Mutating a nanobody against a bacterial DUF1653 domain-containing protein

The target, a bacterial DUF1653 domain-containing protein: MQEITIGKTYRHYKGNVYKIIALGRHSETLEDMVVYQSVETGEVWVRPKAMWNDIIKDDTFRFTLL

The starting nanobody, numbered sequentially along its chain: QVQLQESGGGLEQPGGSLRLSCATSGVTSRILLIGWYRQAPGKQRELVATFIGLGGTDYADFVEGRFTISRDNAKNTVYLQMNGLRPEDTAVYYCHAIRRPGSEGPTTDYWGQGTQVTVSS

A model of the two together, with the target as the first chain:
């Protein structure tokens, strides 16, 4: 399982590139969350940490550390 | 197409310095990242330092403040200033860019041919 580090840059399997800008916890569910920002547009996104390390297909990860 | 050409590698003593250069040419619009990777024999290629879109940088942890990425836009050149060199820094250093060629769709990696850096023990 990849360790997620603030400041590191990942490529999403669809090609977009993101920087990790924060790690947090969902205040209602207590689920760990990853806050990440598009290096192209500046948009900020949030998703569960558990989804960060998903395998989309056999050897394709949702996010690949750059 | 982006073309990347590295230079500045060589042999150095521990504690020494080198400056690597990466000349860029061709189509340079929509570059998302441009910077440096390295690969030592028997190891996977790993990020050293890169410029990120919107004005940021990303440095690998092993750099420990010893290397500095910089650019001269007038010369279309990206540099890696390497100070405090160690034998563990011995590798081929590659210039790398990620670009989105079309208005939509995937991003594409571009690699130079590499320049050898050797730090004697």

All structures and effects on binding here are computer predictions, not measurements.

The first mutant combined T57K in CDR2 with D109T in CDR3. In the starting design, the initial template, T57 had no steady contact, while D109 formed a salt bridge with target R11. The pair probably left the nanobody binding less tightly. No reliable pose emerged. Threonine cannot supply the lost negative charge, a plausible cost, though T57K may also have contributed.

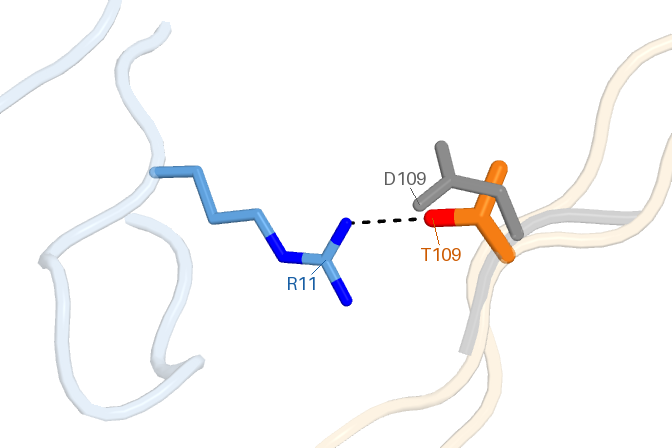
D109T beside target R11, with the old side chain in gray, the new one in orange and target residues in blue. Throughout, dashed lines are the polar contacts of just the one model drawn; a bond that most other predictions lack is treated as absent in the text.

Next came G55L, at a CDR2 glycine with no lasting target contact. The resulting nanobody was predicted to be a tighter binder and became the template. L55 packed against target K19, Q37 and V39, and its backbone hydrogen-bonded to K19. Although neighboring contacts shifted, the likely gain came from covering valine and the nonpolar stems of lysine and glutamine, which glycine could not reach.

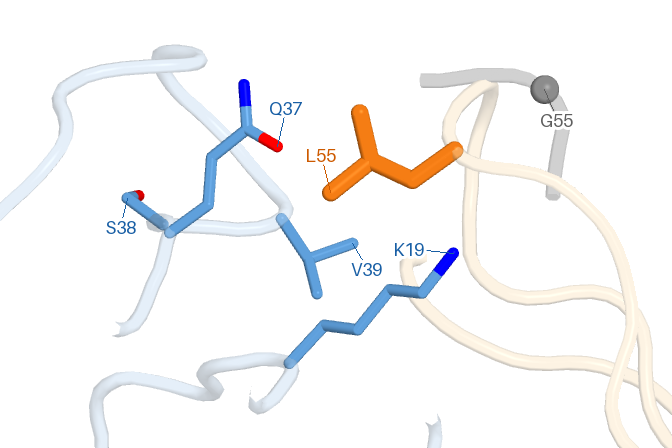
G55L near target K19, Q37 and V39, with the old binder laid onto the new pose.

I52L altered a CDR2 residue resting on target T9, K19 and V39. The change was computed to be roughly neutral and was not kept. L52 only grazed those residues, but binder L54 gained contacts along the target's V39 to T41 loop, perhaps compensating.

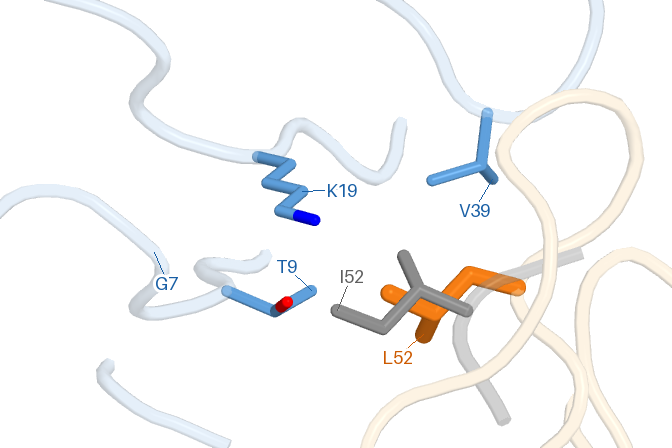
I52L near target T9, K19 and V39.

L33V, I52Y and T107Y were tested together. In CDR1, L33 touched target V39, as did I52 alongside T9 and K19; in CDR3, T107 hydrogen-bonded to target R11 and the backbone of G15. Carrying these mutations, the nanobody formed a weaker predicted interaction than the template. It had no dependable pose, so crowding by the tyrosines is only a guess.

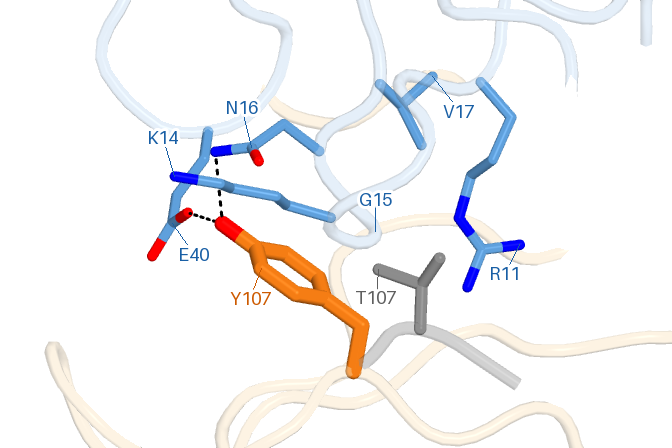
T107Y near target R11, G15 and N16.

Another mutant joined L32G, I52M and R100W. CDR1's L32 lay against target V17, V39 and E40, I52 against T9, K19 and V39, and CDR3's R100 bonded with target N16 and E40. In all likelihood, this left the nanobody binding far less tightly. The model could not place it confidently. Losing both leucine's nonpolar surface and arginine's salt bridge could explain that, but neither was isolated.

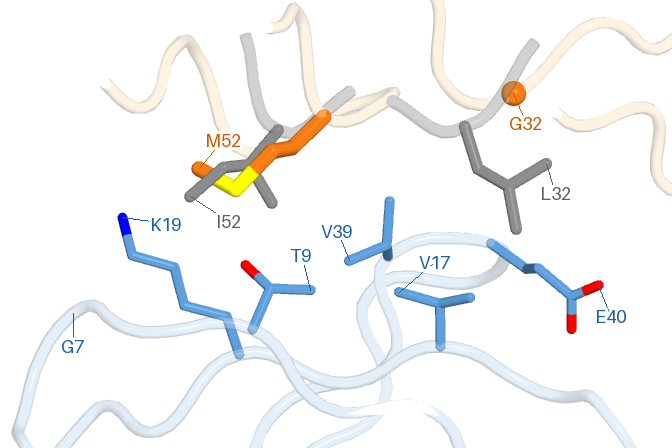
I52M and L32G near target T9, V17, K19, V39 and E40.

G53L and T57P both lay in CDR2, where G53 brushed target V39 and T57 made no stable contact. This mutant was modelled as a looser binder than the template. L53 reached target E40 and P57 held no contact, while binder I52 slipped off target T9 and K19. Replacing a flexible glycine and adding a rigid proline may have reshaped the loop at I52's expense.

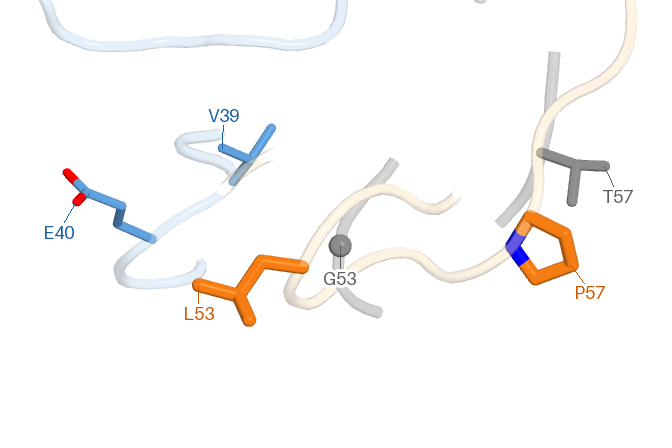
G53L and T57P with target V39 and E40.

I52L and G53L were then combined with D58N. I52 sat on target T9, K19 and V39, G53 skimmed V39, and CDR2's D58 formed a salt bridge with target K8. The combination greatly helped predicted binding, and all three mutations entered the template. L52 retained the isoleucine's contacts, L53 leaned on target E40, and N58 hydrogen-bonded to target K19 and the G7 backbone. Binder L54 also formed a backbone-to-backbone hydrogen bond with target V39. Unlike aspartate, asparagine can donate a side-chain hydrogen bond as well as accept one, which may suit this spot. Still, D58N was never tested alone, so the credit belongs to the set.

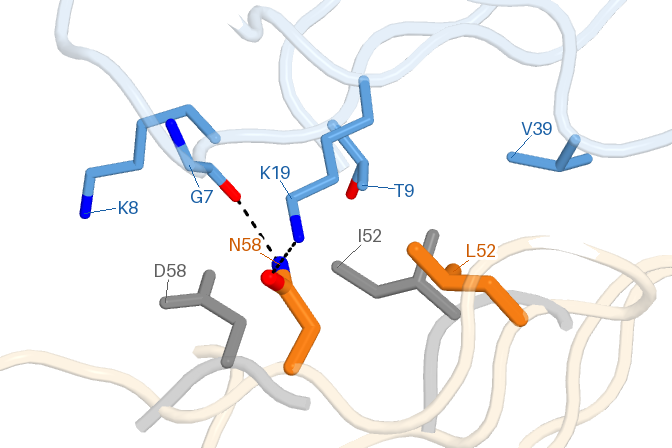
I52L and D58N near target G7, K8, T9, K19 and V39.

T108V replaced a CDR3 threonine that had no steady hold on the target. With valine there, the computed interaction roughly matched that of the template, which stayed unchanged. V108 made no contact either, so trading a hydroxyl for a methyl apparently mattered little.

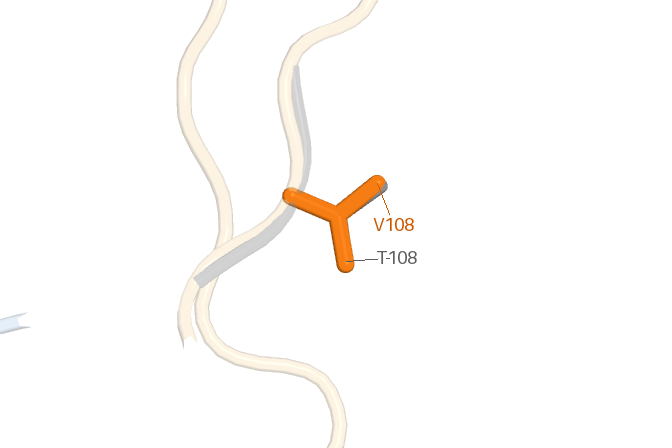
T108V, with no target residue close enough to draw.

T28I changed a CDR1 residue that likewise lacked a regular partner. It probably left the nanobody binding about as tightly and was set aside. I28 also stayed clear of the target, presumably giving its extra nonpolar surface nothing to cover.

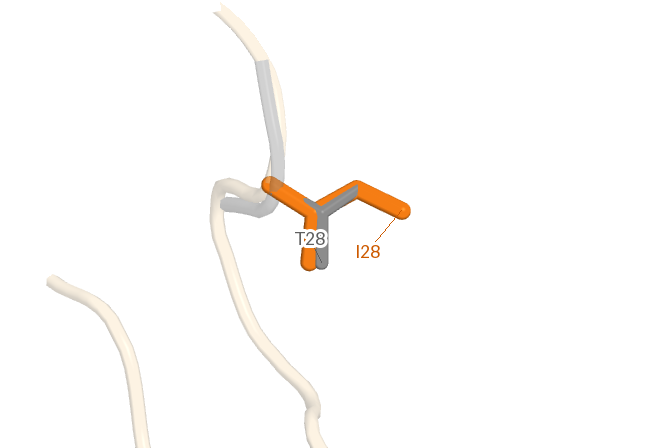
T28I, with no target residue within drawing range.

The next mutant carried L53Q, N58I and T107F. L53 had rested on target E40, N58 had bonded to target G7 and K19, and T107 to the target's G15 backbone. The result was a looser predicted binder than the template. Q53 hydrogen-bonded to the target's E40 backbone, I58 touched T9, and F107 spread over G15, N16 and E40. These additions may not have repaid the hydrogen bonds lost at 58 and 107, or binder L32's departure from target V17 and V39.

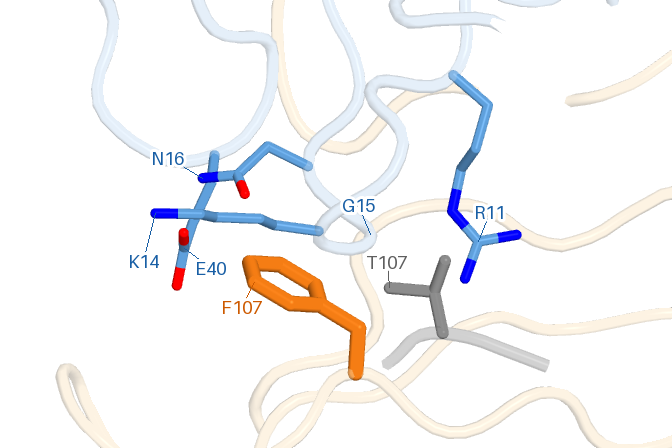
T107F near target G15, N16 and E40.

L32I, L33G and D109A followed. L32 covered target V17, V39 and E40, L33 only lightly met V17 and L66, and D109 paired with target R11. These changes badly hurt modelled binding. I32 kept the same partners, G33 had none, and A109 touched target L66. The missing salt bridge is a likely contributor, though glycine may also have loosened CDR1.

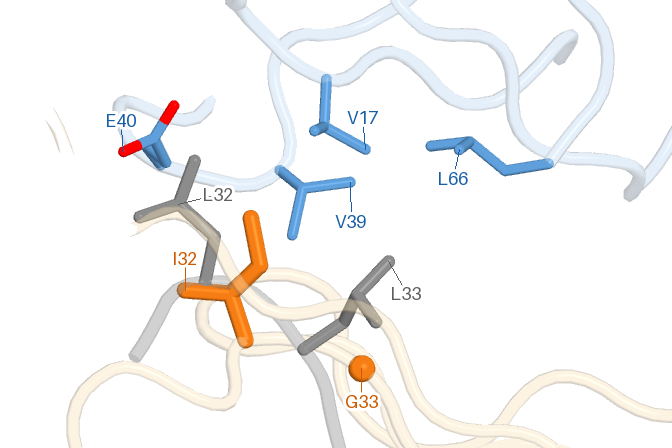
L32I and L33G near target V17, V39, E40 and L66.

L52Y was tested alone, replacing the leucine over target T9, K19 and V39. Carrying it, the nanobody was expected to interact more weakly than the template. Y52 kept those contacts and added a hydrogen bond to target T9, but binder N58 lost its bond to target K19. The larger ring may have disturbed its neighbor, so a new hydrogen bond need not mean a net gain.

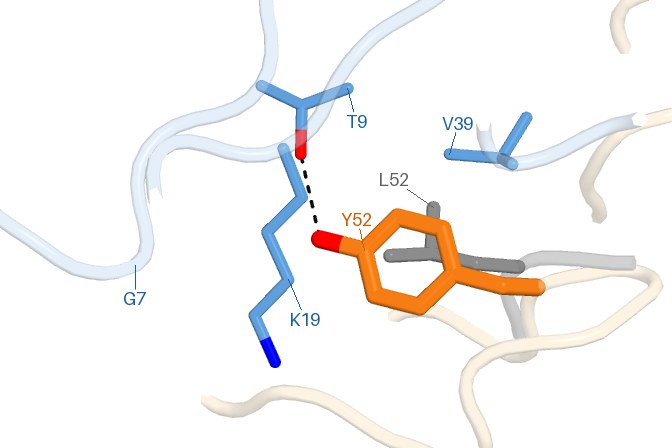
L52Y near target T9, K19 and V39.

L55F and N58E changed the leucine lying on target K19, Q37 and V39 and the asparagine bonded to G7 and K19. Together they probably left binding less tight. F55 kept the leucine's partners, while E58 formed a salt bridge with target K19 and a hydrogen bond to T9. However, the bond to the target's G7 backbone vanished and binder L52 left target T9, losses the charge pair may not have offset.

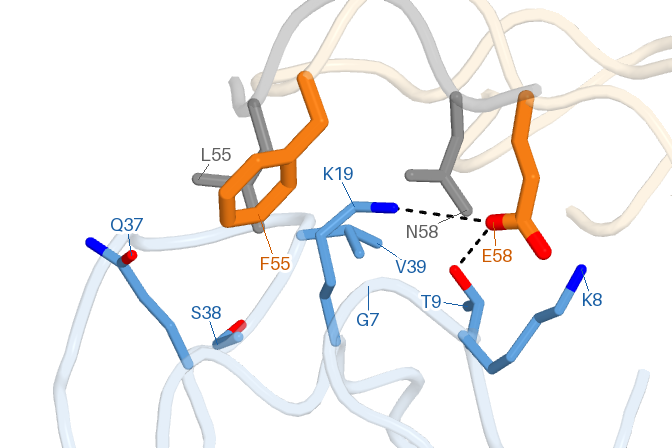
L55F and N58E near target G7, T9, K19, Q37 and V39.

L33I, L52W and T107W came next. L33 was at the fringe of target V17 and L66, L52 lay on T9, K19 and V39, and T107 bonded to the G15 backbone. This mutant was predicted to be a far looser binder than the template. No convincing pose was found. The tryptophans may have been too bulky, in keeping with earlier aromatic mutants at both positions.

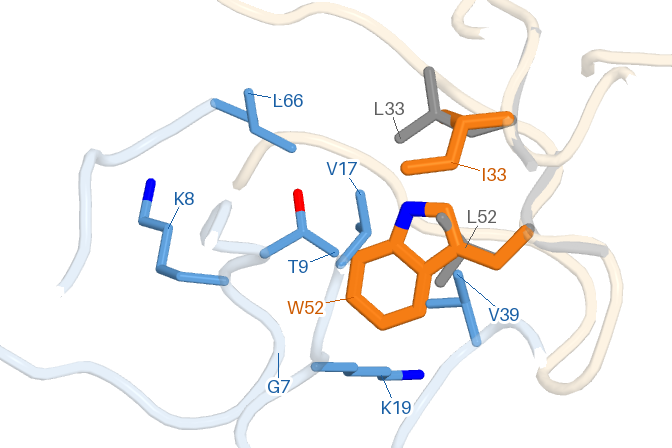
L52W and L33I near target T9, V17, K19, V39 and L66, with the mutant laid onto the earlier design's pose.

R30G removed a CDR1 arginine with no persistent target contact. The change was about neutral for predicted binding and was not adopted. G30 made no contact either, suggesting that this charge contributed little.

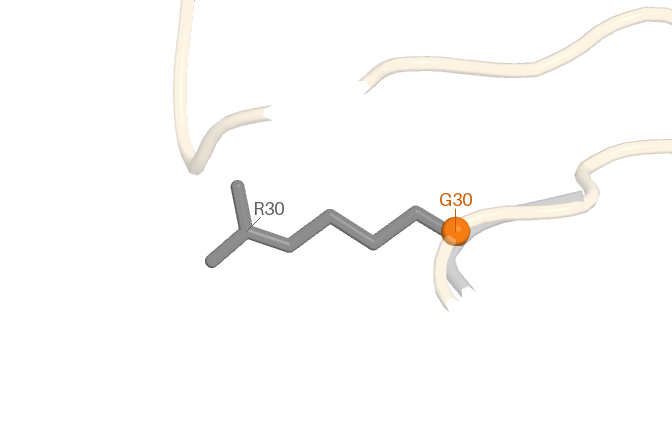
R30G, with no target residue near enough to show.

L55F then returned alone, again replacing the leucine against target K19, Q37 and V39. Bearing it, the nanobody formed a weaker computed interaction than the template. F55 touched the same residues, but binder N58 lost its hydrogen bonds to target G7 and K19. As at 52, a ring seemed to unsettle N58. L55F could therefore account for some of the earlier loss alongside N58E.

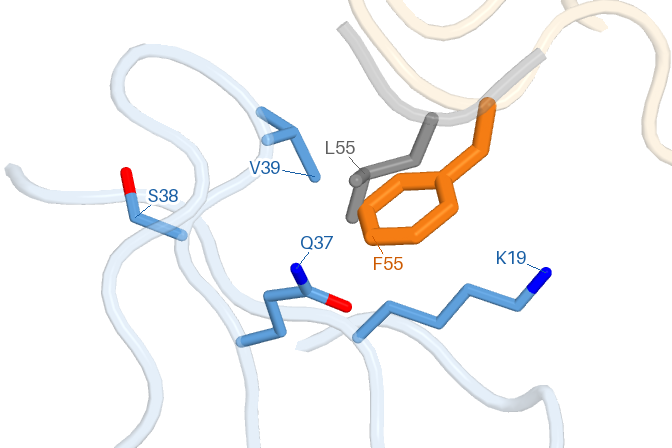
L55F near target K19, Q37 and V39.

T57P was paired with T108V, at two threonines without steady target contacts. The pair probably left the nanobody binding more tightly, and this mutant became the template. Neither new residue engaged the target, so contacts do not explain the gain. Since T108V alone was neutral, proline or the combination seems responsible. Proline might steady CDR2 in this background, although it had been part of a losing pair on an earlier template.

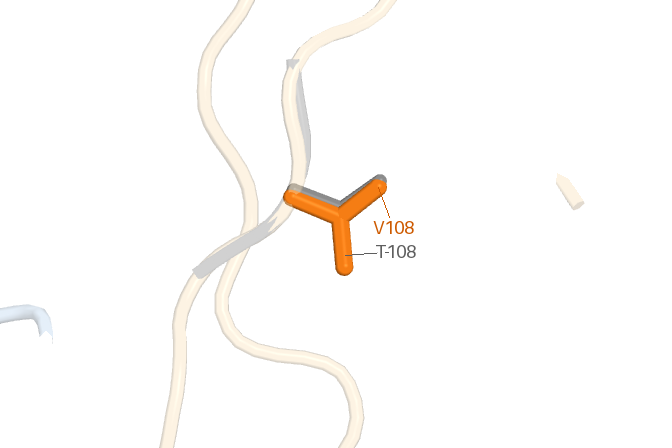
T108V, with no target residue close enough to appear.

L33F and R100A replaced a leucine just grazing target V17 and L66 and the arginine bonded to target N16 and E40. The product was modelled as a much looser binder than the template. F33 reached target L66, A100 had no partner, and binder R30 took up a salt bridge with target E40. Binder L32 and I98 lost target V39 and V17, respectively. The substitute salt bridge apparently could not offset these losses, though the two mutations were not separated.

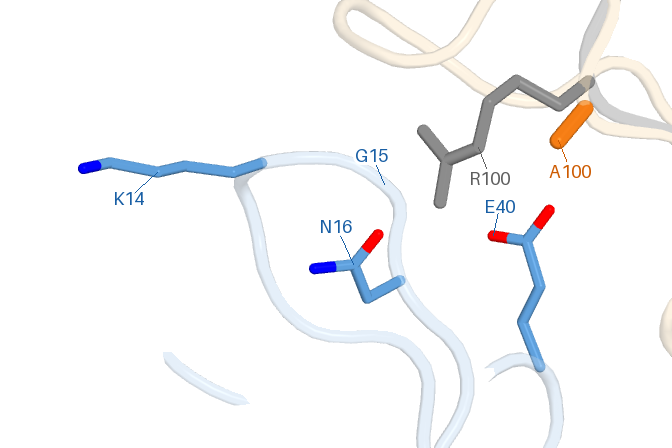
R100A near target N16 and E40.

I31F, L54N and L55D were introduced together. CDR1's I31 had no stable contact, L54 lay along target V39, E40 and T41 with a backbone bond to V39, and L55 covered K19, Q37 and V39. The changes sharply hurt predicted binding. F31 stayed off the target, N54 scarcely reached V39 and E40, and D55 formed a salt bridge with target K19. That charge pair was likely a poor exchange for the leucines' packing and the backbone bond.

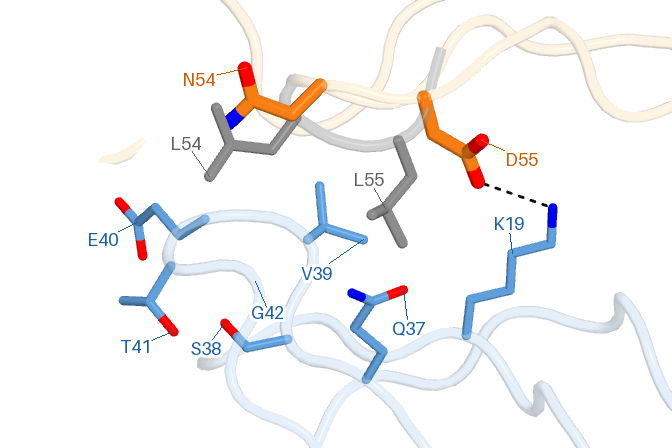
L54N and L55D near target K19, Q37, V39, E40 and T41.

The best design carried I52L, G53L, G55L, T57P, D58N and T108V. It was predicted to bind far better than the start, with moderate confidence in its interface.

Its sequence: QVQLQESGGGLEQPGGSLRLSCATSGVTSRILLIGWYRQAPGKQRELVATFLLLLGPNYADFVEGRFTISRDNAKNTVYLQMNGLRPEDTAVYYCHAIRRPGSEGPTVDYWGQGTQVTVSS

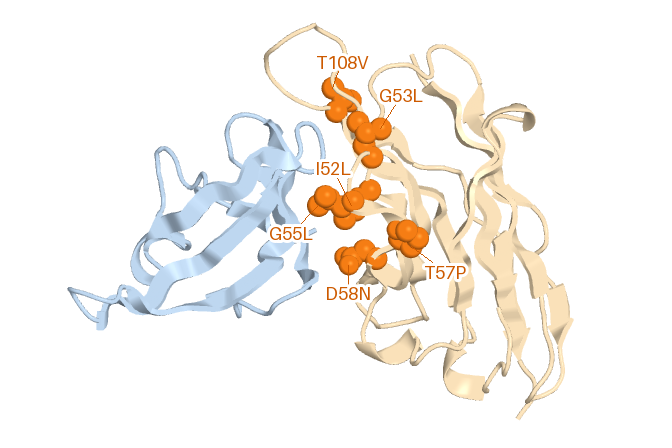
The final complex, with the target in pale blue, the binder in pale orange and side chains that differ from the start as orange spheres.

Against this target, the predictions favor leucines at binder positions 52 to 55, covering target T9, K19 and Q37 on the strands and the V39 to T41 loop. Binder L32 and I98 extend this nonpolar cover to target V17, while I98 and framework residues Y37 and L47 meet target L66. Proline at 57 with valine at 108 appears to help indirectly.

The favored polar partners are asparagine at 58 for target K19 and the G7 backbone, arginine at 100 for target N16 and E40, threonine at 107 for the target's G15 backbone, and aspartate at 109 for target R11. Support for these comes from mutants with several changes. The predictions argue most directly against aromatic rings at 52 and 55, and more tentatively against rings at 107, polar replacements at 54 and 55, and removing the charges at 100 and 109.